# Designing a minibinder for profilin

The starting design is a 63-residue helical minibinder that lays its first two helices against profilin, an actin-binding protein, from Mesocestoides corti. All structures and binding effects here are computed predictions rather than laboratory measurements.

Target: MSWDAILNSMLQYPKVTCGCLAGVDGVIWSSSPEFKPSQEDILKIVKVASSGQNESVSISGKKLITVRCGGNELSATGSEYAIHARVLTKAVVIAANSDPKNNPGVNCLLSTASCATANHLASSGF

Starting binder: SSEEEKNFESALEQIEKEFEEGGESGEELEVIVIQIIAIAEEKGYEEAARKFRELLEKIKEQQ

Modelled complex:
């Protein structure tokens, strides 16, 4: 299964409008159109999720407030994006919603999608 | 848990700083605070939700 196929599967979860699969080095393997976190965005997400030291993160210059981090997991929300990220040995999975104003409480759905996708990647050695 | 409560406290401090310094617009801060209230309520963190509701009212008054 290609990286694009795995991403498209995640995008079928409720309220997941965008996202990416990347290496823990911040290099994107697959991303949805218009969702283009920089390498630095991804590295910061990996750092905060892994360390549990709460700091804001960003997606393409848009700030997100981190409401949960640690245990290789991060949930954050901002005015343009809400995200949930899972960090694995080699990979990071980011599920996102690009319309948080109209989707209050969406982070739990992003958690479900990113965790299911991450579990699939982990079972494949990533 | 105490880790999740600490995360909400950190988020509150970050938003209060943005509100005081004008780093984000009031409308953008309202969206963010509404999301955090929803997250806190879903997880049962009622004291955190109450604090964010108070902050939301302060932001609305400035608008």
């Amino acid at each position: 299964m290609s990286w694009d196929a795995i991403l498209n599967s995640m995008l079928q979860y409720p309220k997941v409008t965008c996202g990416c699969l990347a290496g823990v080095d911040g290099v994107i393997w697959s991303s949805s159109p218009e969702f283009k976190p920089s390498q630095e965005d991804i590295l910061k997400i990996v750092k905060v999720a892994s360390s549990g030291q709460n700091e804001s993160v960003s997606i393409s210059g848009k700030k997100l407030i981190t409401v949960r981090c640690g245990g290789n997991e991060l949930s954050a929300t901002g005015s343009e994006y809400a995200i949930h990220a899972r960090v694995l040995t080699k990979a990071v999975v980011i599920a996102a919603n690009s319309d948080p104003k109209n989707n209050p409480g969406v982070n739990c759905l992003l958690s479900t999608a990113s965790c299911a996708t991450a579990n699939h990647l982990a079972s494949s050695g990533f | 848990s105490s880790e999740e409560e600490k995360n909400f406290e950190s988020a509150l401090e970050q938003i209060e700083k943005e509100f005081e310094e004008g780093g984000e617009s009031g409308e953008e801060l309202e969206v963010i605070v509404i999301q955090i209230i929803a997250i806190a309520e879903e997880k049962g963190y009622e004291e955190a939700a109450r604090k964010f509701r108070e902050l939301l009212e302060k932001i609305k008054e400035q608008q």

On binder helix 1, N7, S10 and Q14 hydrogen-bond to target N54, and E18 forms a salt bridge with target K63. On helix 2, I32, I36 and I39 cover target strand residues I65 and V67, while Q35 reaches the target backbone at P100 and G105. Each trial makes substitutions in the baseline, the best design so far.

## Trial 1

Would Q35L with I39W, both on helix 2, tighten or loosen the grip?

Result: Loosen it greatly, the prediction says. W39 keeps isoleucine's contacts with target V67 and N107, but leucine cannot form Q35's hydrogen bonds to the backbone of target P100 and G105. That loss is a plausible cause, though tryptophan's bulk may contribute.

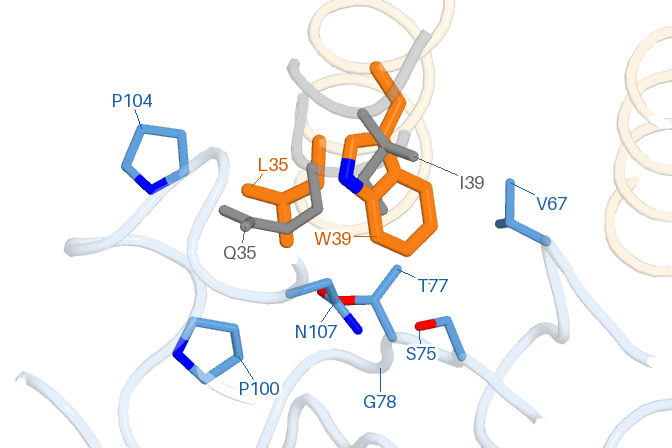
Q35L and I39W near target V67, P100 and P104, with old side chains gray, new ones orange and target residues blue. Only one of the repeated predictions is pictured each time, with dashes for its possible hydrogen bonds; the discussion ignores those that don't recur across predictions.

## Trial 2

Is a variant with A11W on helix 1 and I32Y on helix 2 worth synthesizing for tighter binding?

Result: No, it is predicted to bind far worse. A11 originally grazes target I65, T66 and V67, and I32 rests against target I65 and G78. With both rings added, no reliable bound arrangement emerges, so crowding is only a guess.

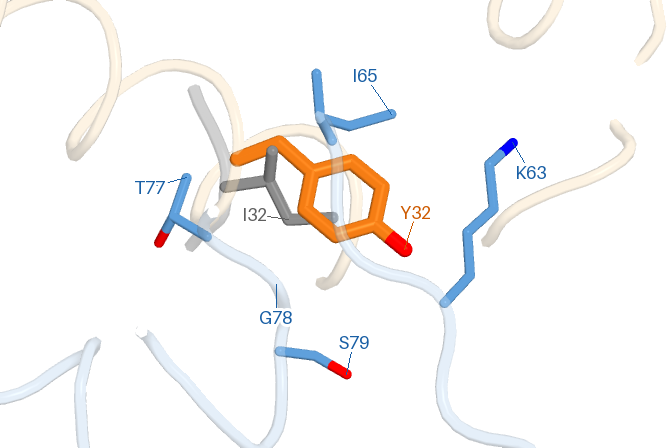
I32Y near target I65, G78 and S79.

## Trial 3

Would I32S with E42D, both on helix 2, change binding?

Result: Yes, it is predicted to weaken. Serine gives up isoleucine's packing on target I65 and G78, and aspartate only brushes target C108, which glutamate lay against. Either shortening could be responsible.

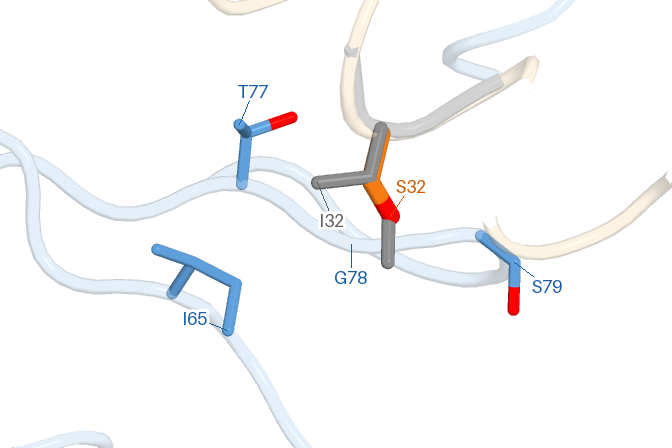
I32S near target I65, T77 and G78.

## Trial 4

Does I34R, on helix 2, make a stronger binder?

Result: No, predicted binding is about the same. Isoleucine only skims target P104, and arginine finds no lasting partner, suggesting a peripheral position.

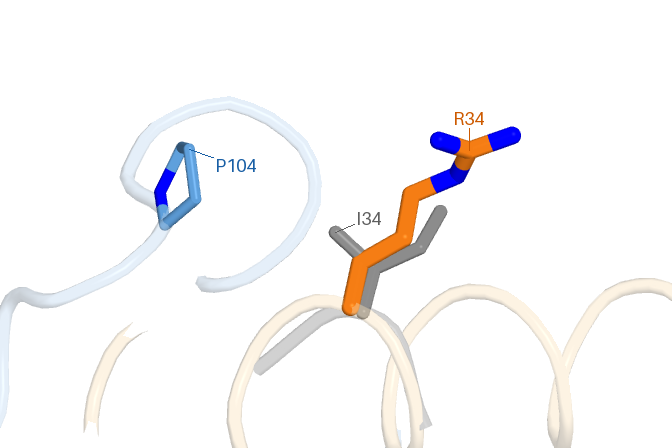
I34R near target P104.

## Trial 5

Would A11L, on helix 1, strengthen the grip?

Result: No, the modelled grip weakens sharply. Leucine presses on target V67, which alanine only grazed, but binder N7 loses its hold on target N54, V67 and R68. New contacts from binder E4, F8 and I34 do not compensate. The extra bulk probably shifts the helix.

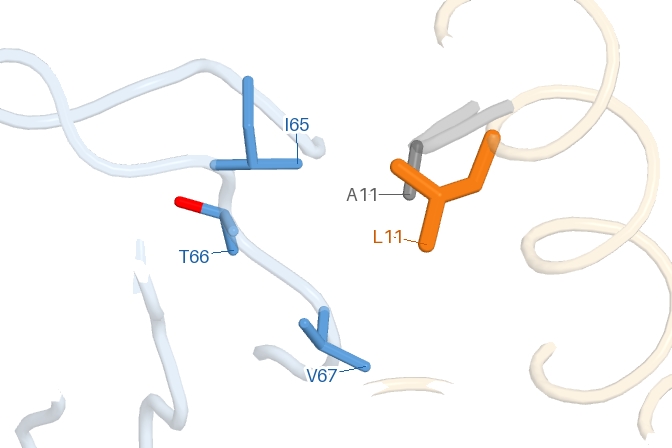
A11L near target I65, T66 and V67.

## Trial 6

Would Q35R with I39L, on helix 2, tighten or loosen the grip?

Result: Loosen it greatly, by prediction. The original residues bond to the target backbone and cover target V67, respectively, but this variant has no dependable docked structure. Arginine may fit glutamine's site poorly, although the two effects cannot be separated.

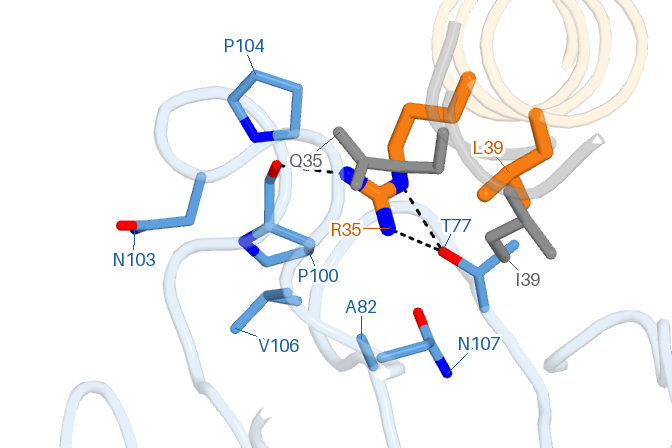
Q35R and I39L near target T77, P100 and N107.

## Trial 7

For tighter binding, is E4F with A11L, both on helix 1, worth making?

Result: No, expect much weaker binding. F4 lies against target R68, which glutamate hardly reached, and L11 again meets target V67. However, binder N7 loses its packing and binder S10 its hydrogen bond to target N54. Phenylalanine does not rescue A11L.

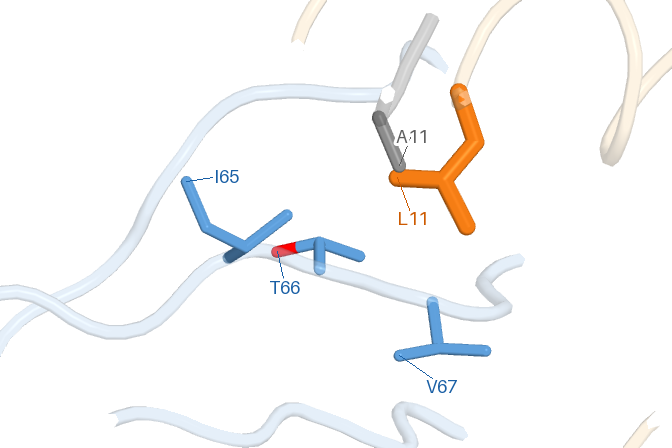
A11L near target I65, T66 and V67.

## Trial 8

Would E4R with A11E, on helix 1, leave binding any different?

Result: Yes, far weaker in the prediction. Both original residues touch the target lightly, and the variant's placement is too uncertain to assign contacts. Arginine near target R68 could be repelled, and glutamate could bury a charge beside target V67.

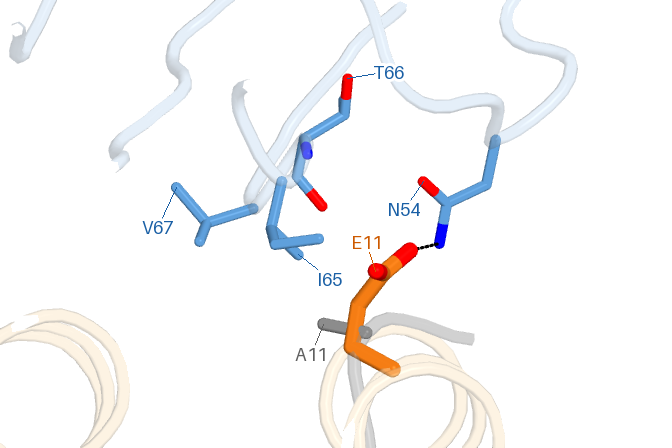
A11E near target N54, I65 and V67.

## Trial 9

Does I32T with K43Y, on helix 2, give a stronger binder?

Result: No, it is expected to bind about as well. Threonine, branched like isoleucine, keeps the packing on target I65 and G78 and adds a hydrogen bond to the backbone of target S79. Tyrosine replaces lysine's like-charge approach to target R68 with packing and a hydrogen bond. These attractive contacts bring no net gain.

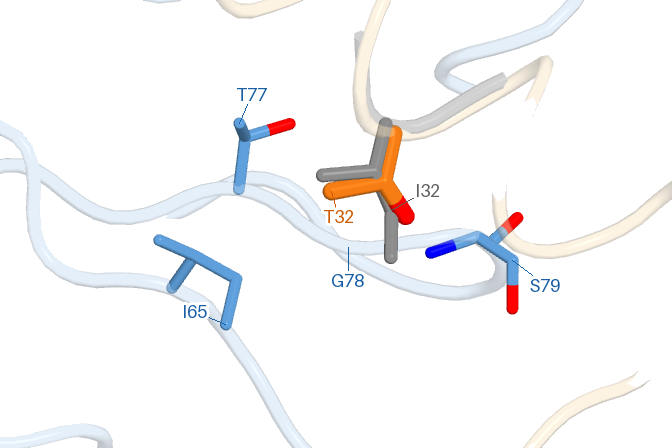
I32T near target I65, G78 and S79.

## Trial 10

Would F8M, on helix 1, strengthen the grip?

Result: No, the predicted grip weakens. Both side chains only brush target V67, so the contacts do not explain this. The ring may support the binder's own fold.

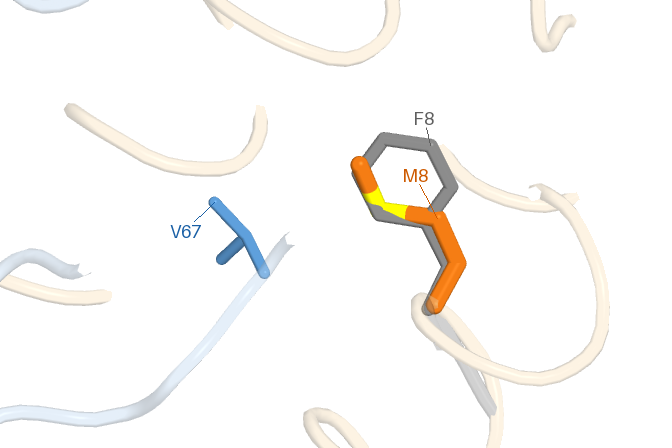
F8M near target V67.

## Trial 11

Would I32L, on helix 2, tighten or loosen the grip?

Result: Loosen it considerably, as computed. Leucine keeps target I65 but trades G78 for T77, and binder V31 leaves target S79. Given threonine's showing in trial 9, this site appears to prefer branching next to the backbone.

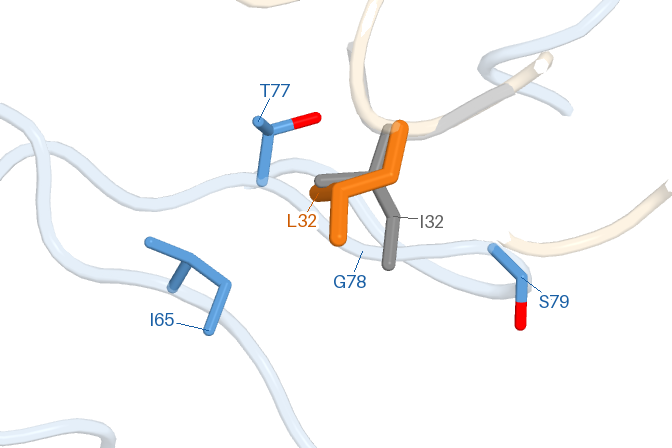
I32L near target I65, T77 and G78.

## Trial 12

Is E42W, on helix 2, worth synthesizing for tighter binding?

Result: Probably not; predicted binding looks unchanged. Tryptophan rests on target C108 just as glutamate does, and binder E4 gains a salt bridge to target R68. There seems to be room for bulk here, but no reward.

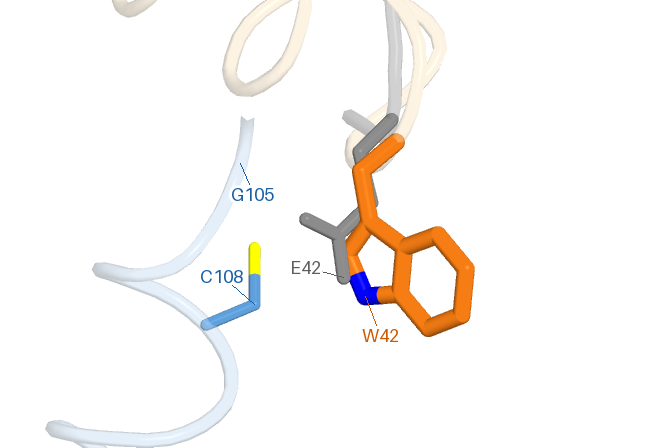
E42W near target G105 and C108.

## Trial 13

Would I15V on helix 1, with E42Q on helix 2, change binding?

Result: Yes, predicted binding is stronger, and both substitutions enter the baseline. The smaller V15 still packs against target I65. Q42 moves from target C108 to G105, where its amide can donate a hydrogen bond to the backbone, as glutamate cannot. That bond may help, but neither substitution is tested alone.

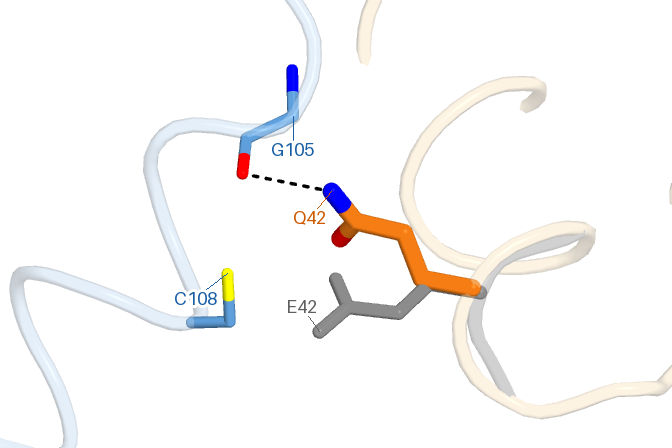
E42Q near target G105 and C108.

## Trial 14

Does E24M, in the loop between helices 1 and 2, make a stronger binder?

Result: Yes, stronger by prediction, and M24 joins the baseline. Glutamate only skims target K63 and S79, whereas methionine settles against K63. Lysine's long hydrocarbon stem probably suits this flexible, nonpolar partner.

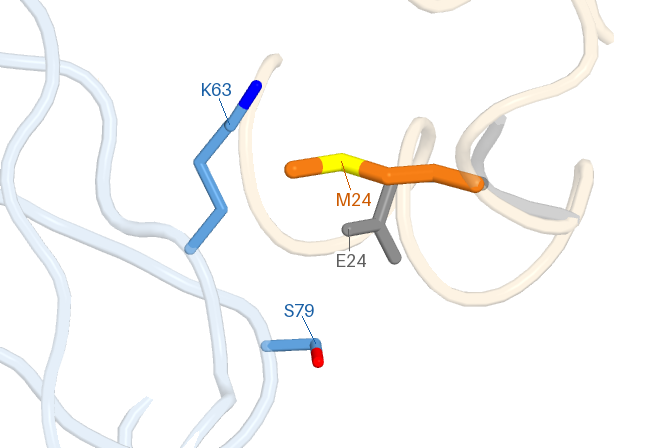
E24M near target K63 and S79.

## Trial 15

Would V31I with I39M, on helix 2, strengthen the grip?

Result: No, modelled binding stays roughly where it was. I31 adds target P100 to valine's contacts with S79 and K101, and M39 keeps target V67 and N107. These modest nonpolar changes seem tolerated, and the baseline stands.

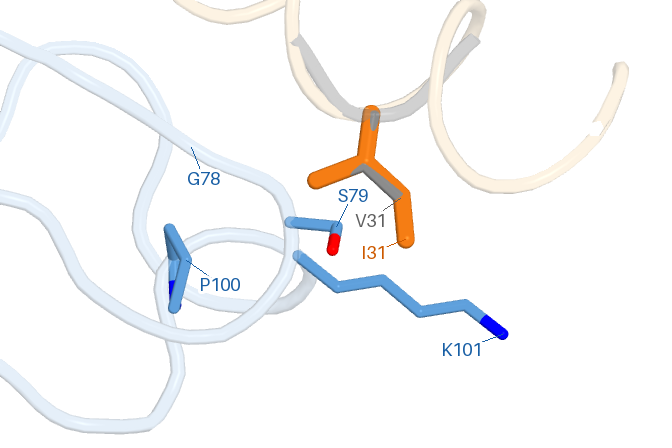
V31I near target S79, P100 and K101.

## Trial 16

Would N7Y, on helix 1, tighten or loosen the grip?

Result: Loosen it greatly, according to the prediction. Tyrosine keeps target R68 and hydrogen-bonds to the backbone of target C69, but forfeits asparagine's bond to target N54 and its packing on V67. The compact amide apparently seats this helix better.

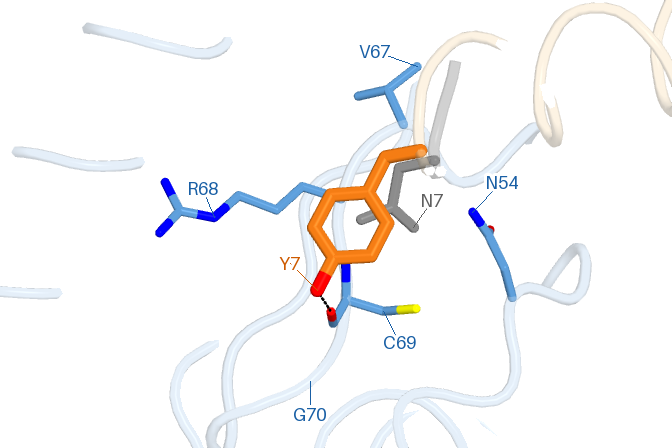
N7Y near target N54, V67, R68 and C69.

## Trial 17

Is A11S, on helix 1, worth making for tighter binding?

Result: No, it is expected to bind worse. Serine adds hydrogen bonds to target N54 and the T66 backbone, yet binder S10 loses its bond to N54 and binder N7 its packing. Like leucine, even this small addition seems to disturb its neighbors.

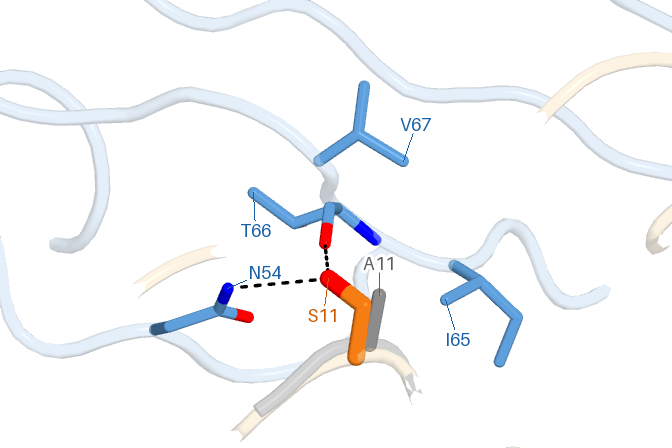
A11S near target N54, T66 and V67.

## Trial 18

Would E27Q on helix 2, with E54A on helix 3, change binding?

Result: No, the prediction is essentially unchanged, and neither is kept. Q27 loses glutamate's salt bridge with target K101, while binder position 54 has no lasting target contact either way. The bridge seems dispensable, perhaps because water competes for both charges.

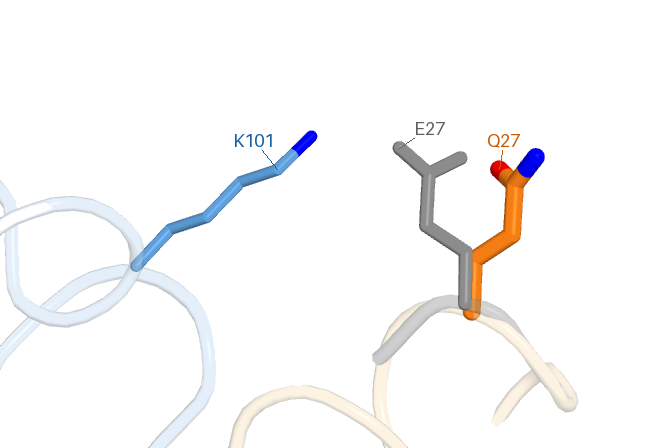
E27Q near target K101.

## What this target wants

The best design carries I15V, E24M and E42Q. It is predicted to bind more strongly than the start, with a confidently modelled interface.

Final binder: SSEEEKNFESALEQVEKEFEEGGMSGEELEVIVIQIIAIAEQKGYEEAARKFRELLEKIKEQQ

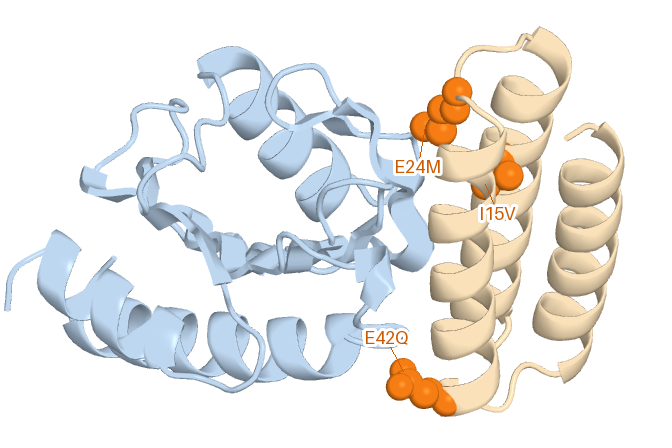
The final complex, with profilin pale blue, the binder pale orange and the substituted side chains as orange spheres.

On helix 1, the predictions favor polar N7, S10 and Q14 around target N54, phenylalanine at 8 and alanine at 11. Every replacement tried at 11 fares worse, alone or paired.

On helix 2, they favor a nonpolar surface from positions 32, 36 and 39 over target I65 and V67, with isoleucine, or perhaps threonine, at 32. Q35 supplies hydrogen bonds to the target backbone, and both pairs that replace it fare far worse.

The predicted gains come from methionine at 24, against target K63, and from valine at 15 together with glutamine at 42. Avoid enlarging positions 7 and 11, putting leucine at 32, or adding contacts that displace existing ones.